The target is the ribosomal protein S18 acetylase RimI-like enzyme from Alphaproteobacteria.

Target sequence: MLRRAIIADIPRLKIIRSSVVENVLGDASRVLDAHYEWFVVNPGIFLWKEQSEIVAFSAADPRDGSIWALFVLPEFESRGIGSALLEASCNVLKAAGLSRAWLTTDPGTRAERFYRNAGWEVVGTKNDELLLERIF

Starting binder sequence: SNEEFERILAEIKALIEQAQASEDPDEARKLYQQAYAKLFELGAVLDLKDEEQYEKHRAILDEFWDAFTEFMAEQNQ

All structures and binding outcomes here are computed by a model, and none has been measured.

## Mutant 1: E51→P

Q: How does E51→P, in the binder's third helix, stack up against the starting design, our first incumbent, on predicted binding?

A: Roughly level, so the incumbent stays. Neither glutamate nor proline keeps a steady hold on the target, which probably explains the indifference. Elsewhere, binder Y36 picks up a contact with target V92, to no evident benefit.

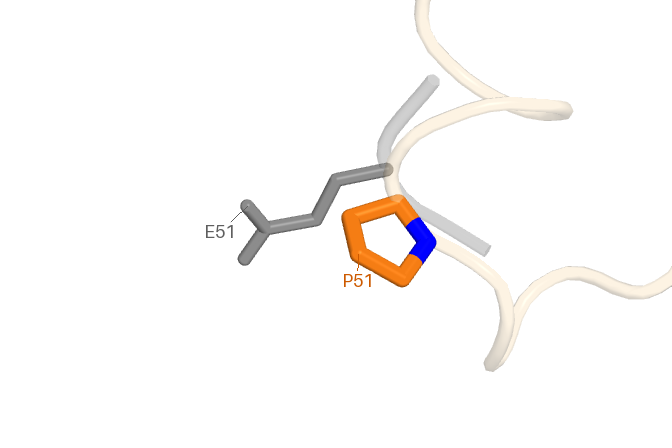
E51→P, with no target residue near enough to draw; in close-ups the old side chain is gray, the new one orange and target residues blue. The close-ups each come from a single predicted structure, whose polar contacts are dashed; the text counts only contacts that most of the models share.

## Mutant 2: F68→E

Q: What does F68→E, further along that helix, do to predicted binding?

A: It weakens it, and the mutation is dropped. The binder's phenylalanine lies against target K94 and A95, while the glutamate mutant cannot be placed on the target with confidence. A nearby lysine may seem to invite an acid, but its hydrocarbon stem and the neighbouring alanine likely suit a nonpolar ring better.

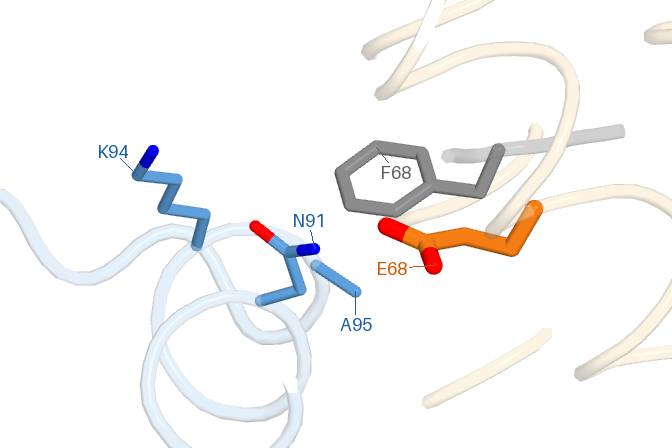
F68→E beside target N91, K94 and A95.

## Mutant 3: H57→Q, R58→Q, W65→L

Q: H57→Q, R58→Q and W65→L, all in the third helix: keep or toss?

A: Keep; predicted binding improves, and this becomes the incumbent. Binder H57 rested against target V41, whereas Q57 hydrogen-bonds to its backbone. Binder R58 lay on target I6, whereas Q58 hydrogen-bonds to target R4, with a backbone bond in the mix. Binder W65 spanned target R4, N91, V92 and A95, and the smaller L65 settles on R4 and F46.

Elsewhere, binder L48 meets target E37, and binder T69 hydrogen-bonds to target N91. Glutamine's neutral amide plausibly suits backbone groups and a positively charged neighbour, but the three mutations arrive together and none can claim the gain alone.

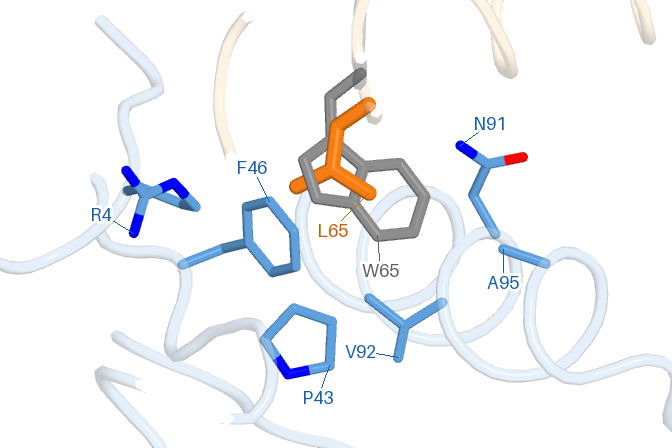
W65→L among target R4, P43, F46, N91, V92 and A95.

## Mutant 4: L65→F

Q: How does L65→F, at one of those new positions, compare with the incumbent on predicted binding?

A: It falls behind, so leucine stays. The binder's side chain leaves target R4 and F46 for P43 and V92. Binder L48 also loses target E37, and binder T69 its hydrogen bond to target N91. The rigid ring may fit less well here and shift the surrounding interface.

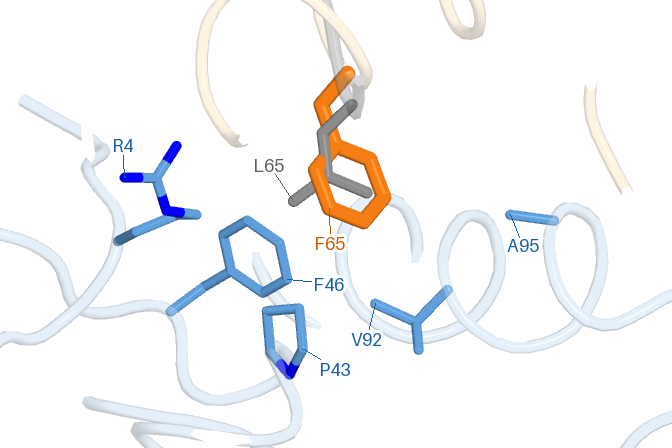
L65→F with target R4, P43, F46, V92 and A95.

## Mutant 5: F68→I

Q: What happens to predicted binding with F68→I in the third helix?

A: It weakens sharply, and phenylalanine stays. In the incumbent, the binder's ring covers target N91, K94 and A95; with isoleucine, no reliable binding arrangement emerges. Being hydrophobic is apparently not enough, and a shorter, branched side chain may be unable to replace the broad, flat ring.

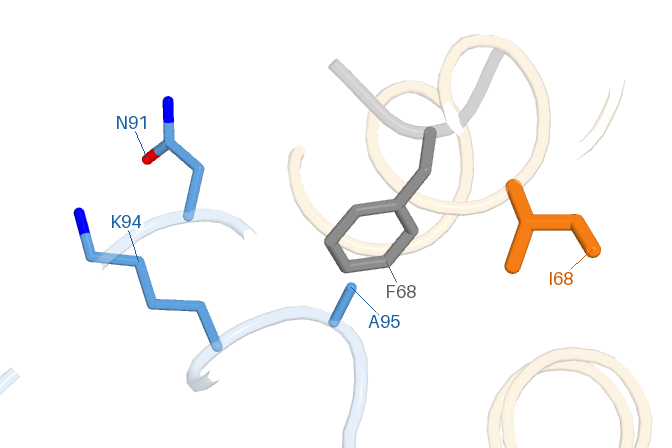
F68→I facing target N91, K94 and A95.

## Mutant 6: F64→I

Q: F64→I, one helical turn earlier: keep or toss?

A: Toss; predicted binding worsens. Binder F64 touches target A95, but isoleucine finds no lasting partner. Alanine offers only a methyl group, so the binder probably has to supply the reach.

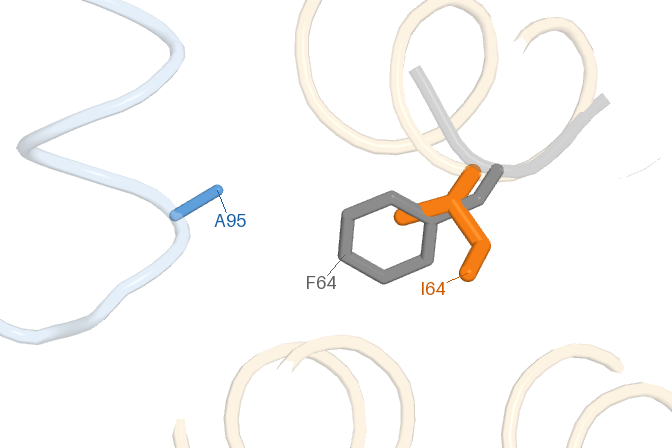
F64→I near target A95.

## Mutant 7: F40→N, L46→S, F68→H

Q: How does a mutant with F40→N in the second helix, L46→S in the following loop and F68→H in the third helix measure up?

A: It trails the incumbent in predicted binding and is set aside. Binder F40 sat against target W38 and N42, but asparagine only grazes N42. Serine gives up the contact that binder L46 made with target V41. Histidine keeps target K94 and A95 but not N91.

Binder L48 also loses target E37, and binder Q57 and T69 lose their hydrogen bonds to target V41 and N91. Making three nonpolar side chains smaller and more polar likely strips away useful packing, though the cost cannot be divided among them.

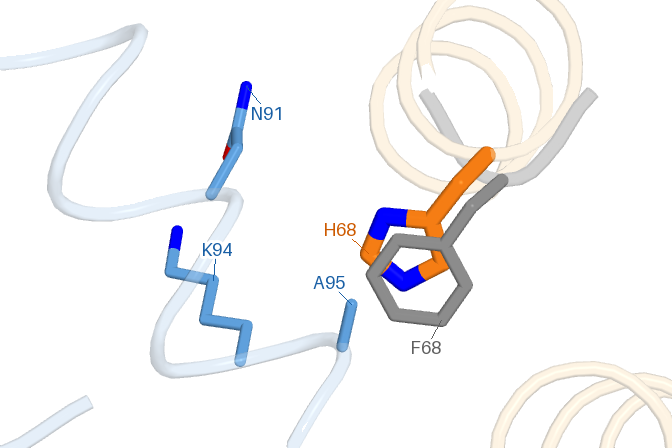
F68→H alongside target N91, K94 and A95.

## Mutant 8: L46→F

Q: What does L46→F, in the binder's loop, do to predicted binding?

A: Nothing notable, and the incumbent keeps its leucine. Both side chains rest on target V41, and an added contact between binder L48 and target I7 brings no clear advantage. This spot seems to accept either hydrophobic shape.

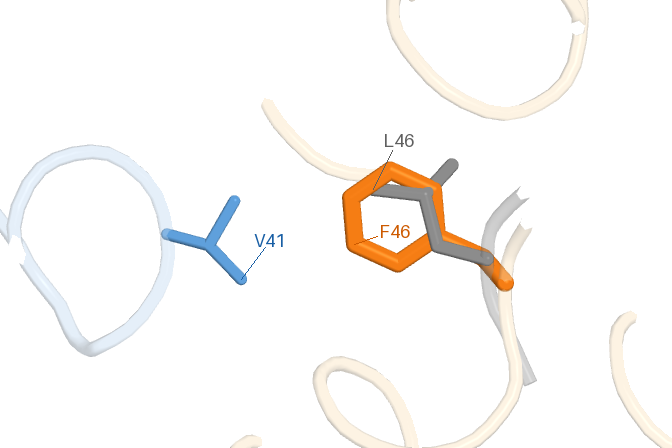
L46→F next to target V41.

## Mutant 9: Y36→L

Q: Y36→L, in the second helix: keep or toss?

A: Keep; predicted binding improves greatly, giving a new incumbent. The binder's tyrosine touched target P43, P62, A95 and A96. Leucine retains all but P62, and binder Q33 gains target A96. The contacts alone hardly explain so large a gain. One possibility is that a compact side chain with no hydroxyl to bury nestles better among prolines and alanines.

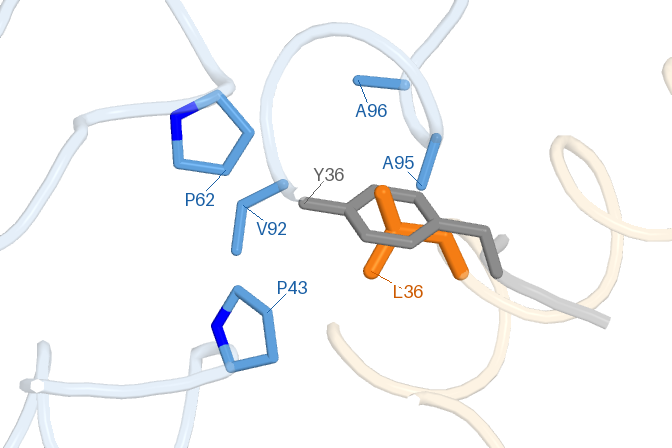
Y36→L amid target P43, P62, V92, A95 and A96.

## Mutant 10: L48→R

Q: Where does L48→R, in the loop, stand against the incumbent on predicted binding?

A: Far behind, and it is discarded. Binder L48 leans on target E37, so one might expect arginine to form a salt bridge. Instead, the mutant has no dependable position on the target. Leucine may be using the nonpolar stem of the glutamate, in a space poorly suited to a long, charged side chain.

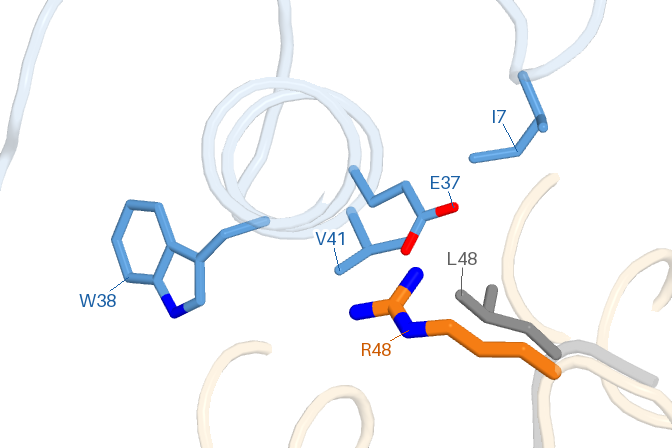
L48→R, laid onto the earlier design's pose, with target I7, E37, W38 and V41.

## Mutant 11: L39→N

Q: What effect does L39→N, in the second helix, have on predicted binding?

A: It strengthens it, and this mutant takes over as incumbent. The binder's leucine only brushed target N42, whereas asparagine hydrogen-bonds to the backbone of target V41. Binder Q58 adds a hydrogen bond to the backbone of target V40, and binder L65 registers a contact with target R4. The likely benefit is that an underused nonpolar side chain becomes a partner for exposed backbone at the end of a target helix.

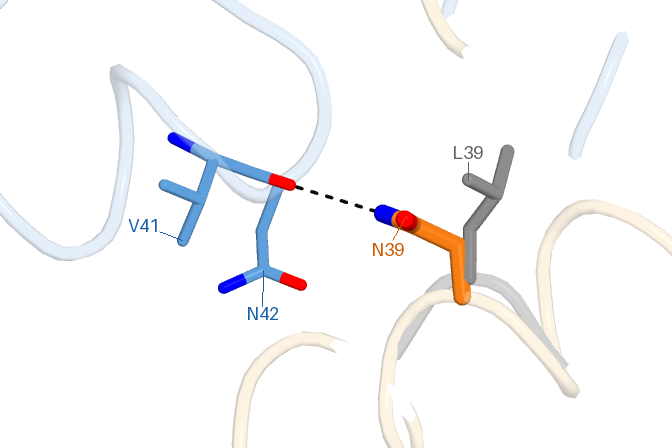
L39→N by target V41 and N42.

## Mutant 12: Y32→F, Q58→V, F68→L

Q: Y32→F in the second helix, with Q58→V and F68→L in the third: keep or toss?

A: Toss; predicted binding is much worse. Binder position 32 just skims target A95 with either ring. Valine at 58 retains the backbone hydrogen bond to target R4 but loses glutamine's other bonds, to R4 and the V40 backbone. Leucine at 68 reaches A95 but no longer N91 or K94.

Binder M72 gains target K94, while binder F64 loses target A95 and binder T69 its bond to target N91. The changes at 58 and 68 look the likelier causes, but neither is isolated.

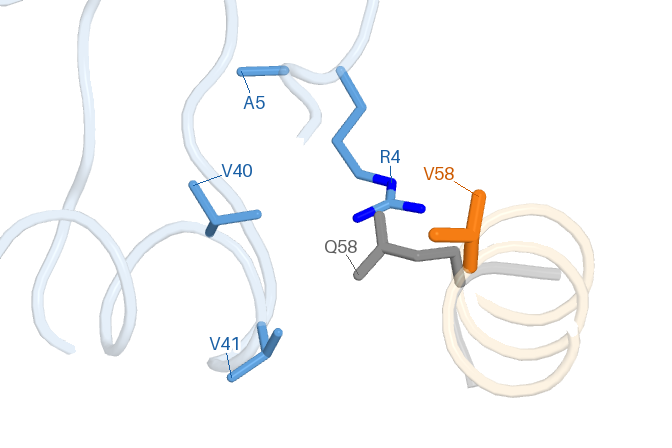
Q58→V with target R4, A5, V40 and V41.

## Mutant 13: F68→E

Q: How does F68→E fare when made in the present incumbent?

A: It lands far behind on predicted binding, and F68 remains. The binder's ring was covering target N91, K94 and A95, and the glutamate mutant again cannot be docked convincingly. The gains made elsewhere do not seem to make this ring dispensable.

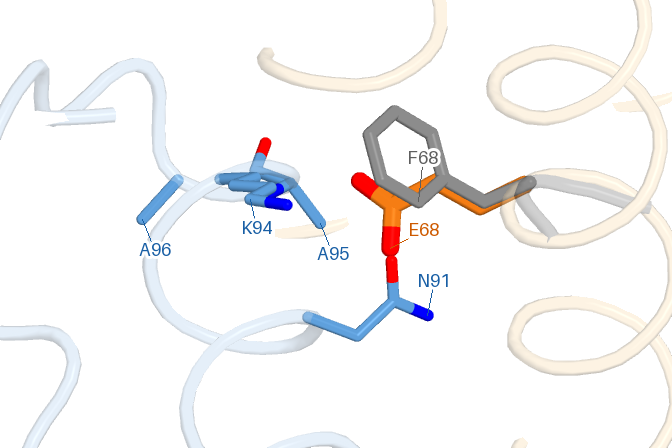
F68→E, overlaid on the earlier design's pose, with target N91, K94, A95 and A96.

## Mutant 14: D62→Y

Q: What does D62→Y, in the third helix, do to predicted binding?

A: It weakens it severely, so aspartate stays. Binder D62 forms a salt bridge with target R4, while tyrosine merely lies against that arginine. The cost could come from losing the charge, losing a short polar partner or adding bulk.

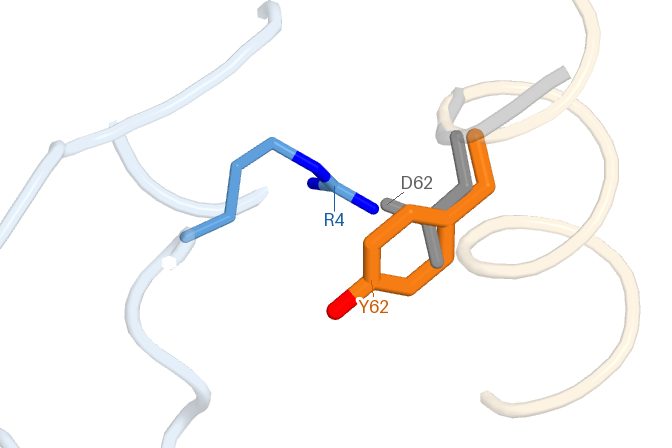
D62→Y against target R4.

## Mutant 15: D62→N

Q: D62→N, at the same position: keep or toss?

A: Either, since predicted binding holds steady; the incumbent keeps aspartate. Asparagine replaces the salt bridge to target R4 with a hydrogen bond. Set beside the tyrosine result, this suggests that a compact hydrogen-bond acceptor matters more than the negative charge itself.

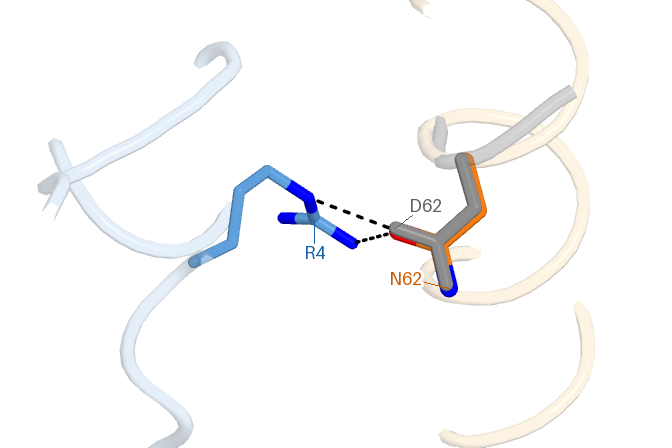
D62→N beside target R4.

## Mutant 16: Y54→F, F64→Y, L65→V

Q: How do Y54→F, F64→Y and L65→V, together in the third helix, stack up against the incumbent?

A: Far behind it on predicted binding, and none is carried forward. Binder Y54 lay against target I7 and hydrogen-bonded to its backbone, binder F64 touched target A95, and binder L65 met target R4 and F46. The mutant yields no trustworthy arrangement to compare. Removing a hydroxyl at 54, adding one at 64 or shortening 65 could each be responsible.

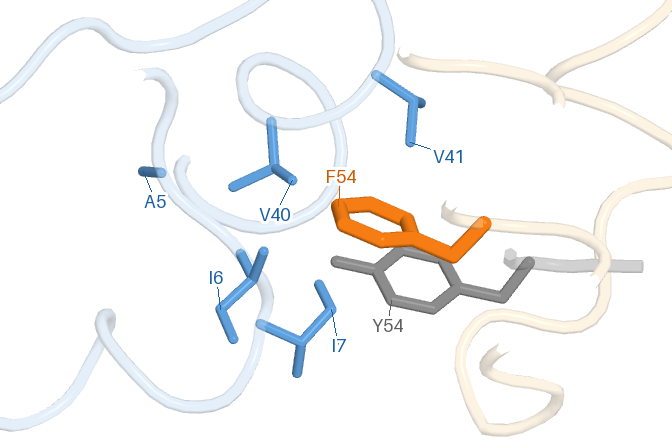
Y54→F with target A5, I6, I7, V40 and V41.

## Mutant 17: Y32→I, F40→E, Q58→W

Q: What happens to predicted binding with Y32→I and F40→E in the second helix, plus Q58→W in the third?

A: It drops steeply, and the incumbent stands. Binder Y32 scarcely met target A95, but binder F40 covered target W38, N42 and P62, and binder Q58 hydrogen-bonded to target R4 and V40. The mutant's placement is too uncertain to read new contacts from. A charge against tryptophan and proline, or a bulky ring in place of an amide, could plausibly do the damage.

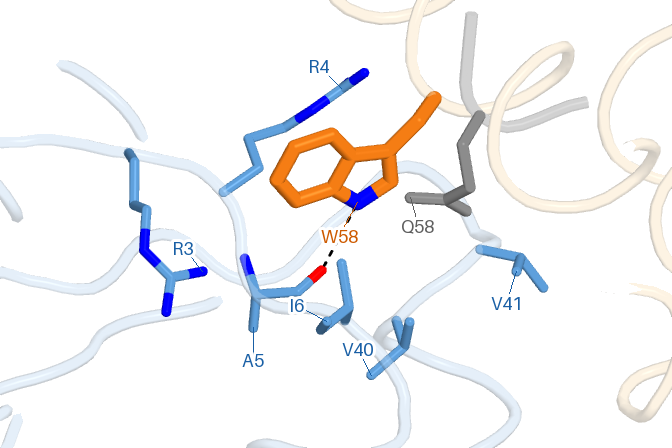
Q58→W near target R3, R4, A5, I6, V40 and V41.

## Mutant 18: F40→T, L48→R, F64→Y

Q: F40→T in the second helix, L48→R in the loop and F64→Y in the third helix: keep or toss?

A: Toss; predicted binding worsens greatly. In the incumbent, binder F40 meets target W38, N42 and P62, binder L48 meets target I7 and E37, and binder F64 meets target A95. No credible complex emerges for the mutant. L48→R was very costly alone in an earlier incumbent and may suffice here, so we learn little about the other two.

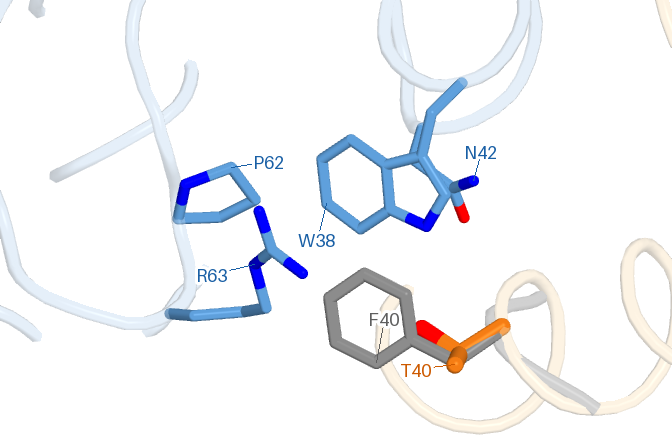
F40→T, superimposed on the earlier design's pose, with target W38, N42, P62 and R63.

## What the target wants

The best design overall is mutant 11, which carries Y36→L, L39→N, H57→Q, R58→Q and W65→L. It is predicted to bind far better than the starting design, with a confidently modelled interface.

Final binder sequence: SNEEFERILAEIKALIEQAQASEDPDEARKLYQQALAKNFELGAVLDLKDEEQYEKQQAILDEFLDAFTEFMAEQNQ

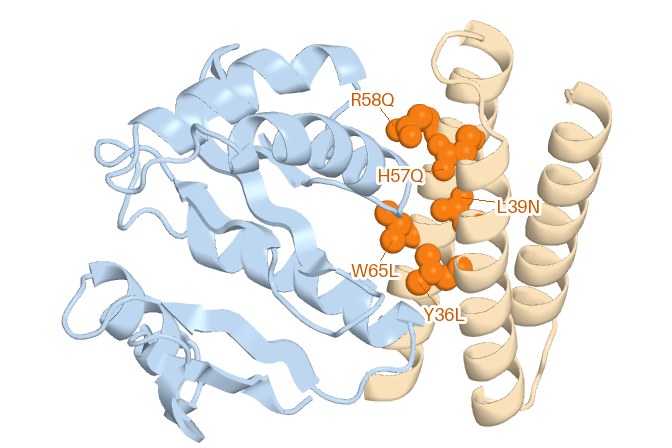
The whole final complex, with the target pale blue, the binder pale orange and the side chains that differ from the start as orange spheres.

The predictions favor nonpolar side chains matched in shape to each site. Around target A95, that means phenylalanine at binder 64 and 68 for reach, but the more compact leucine at 36. Leucine is also preferred to phenylalanine at binder 65, against target R4 and F46. Binder 48 favors leucine by target I7 and E37, and binder 46 takes leucine or phenylalanine against target V41. Binder F40 covers target W38, N42 and P62, though it was only ever changed alongside other positions.

The predictions also favor polar side chains that meet target backbone and R4. Asparagine at binder 39 bonds to the backbone of target V41, and aspartate or asparagine at binder 62 serves target R4. Binder Y54, Q57, Q58 and T69 add hydrogen bonds to target I7, V41, R4 and V40, and N91, respectively, although their separate worth is untested.

The changes to avoid, on these predictions, are isoleucine at binder 64 or 68, tyrosine at 62, and charges that seem to complement a target neighbour but displace nonpolar packing, as with glutamate at 68 and arginine at 48.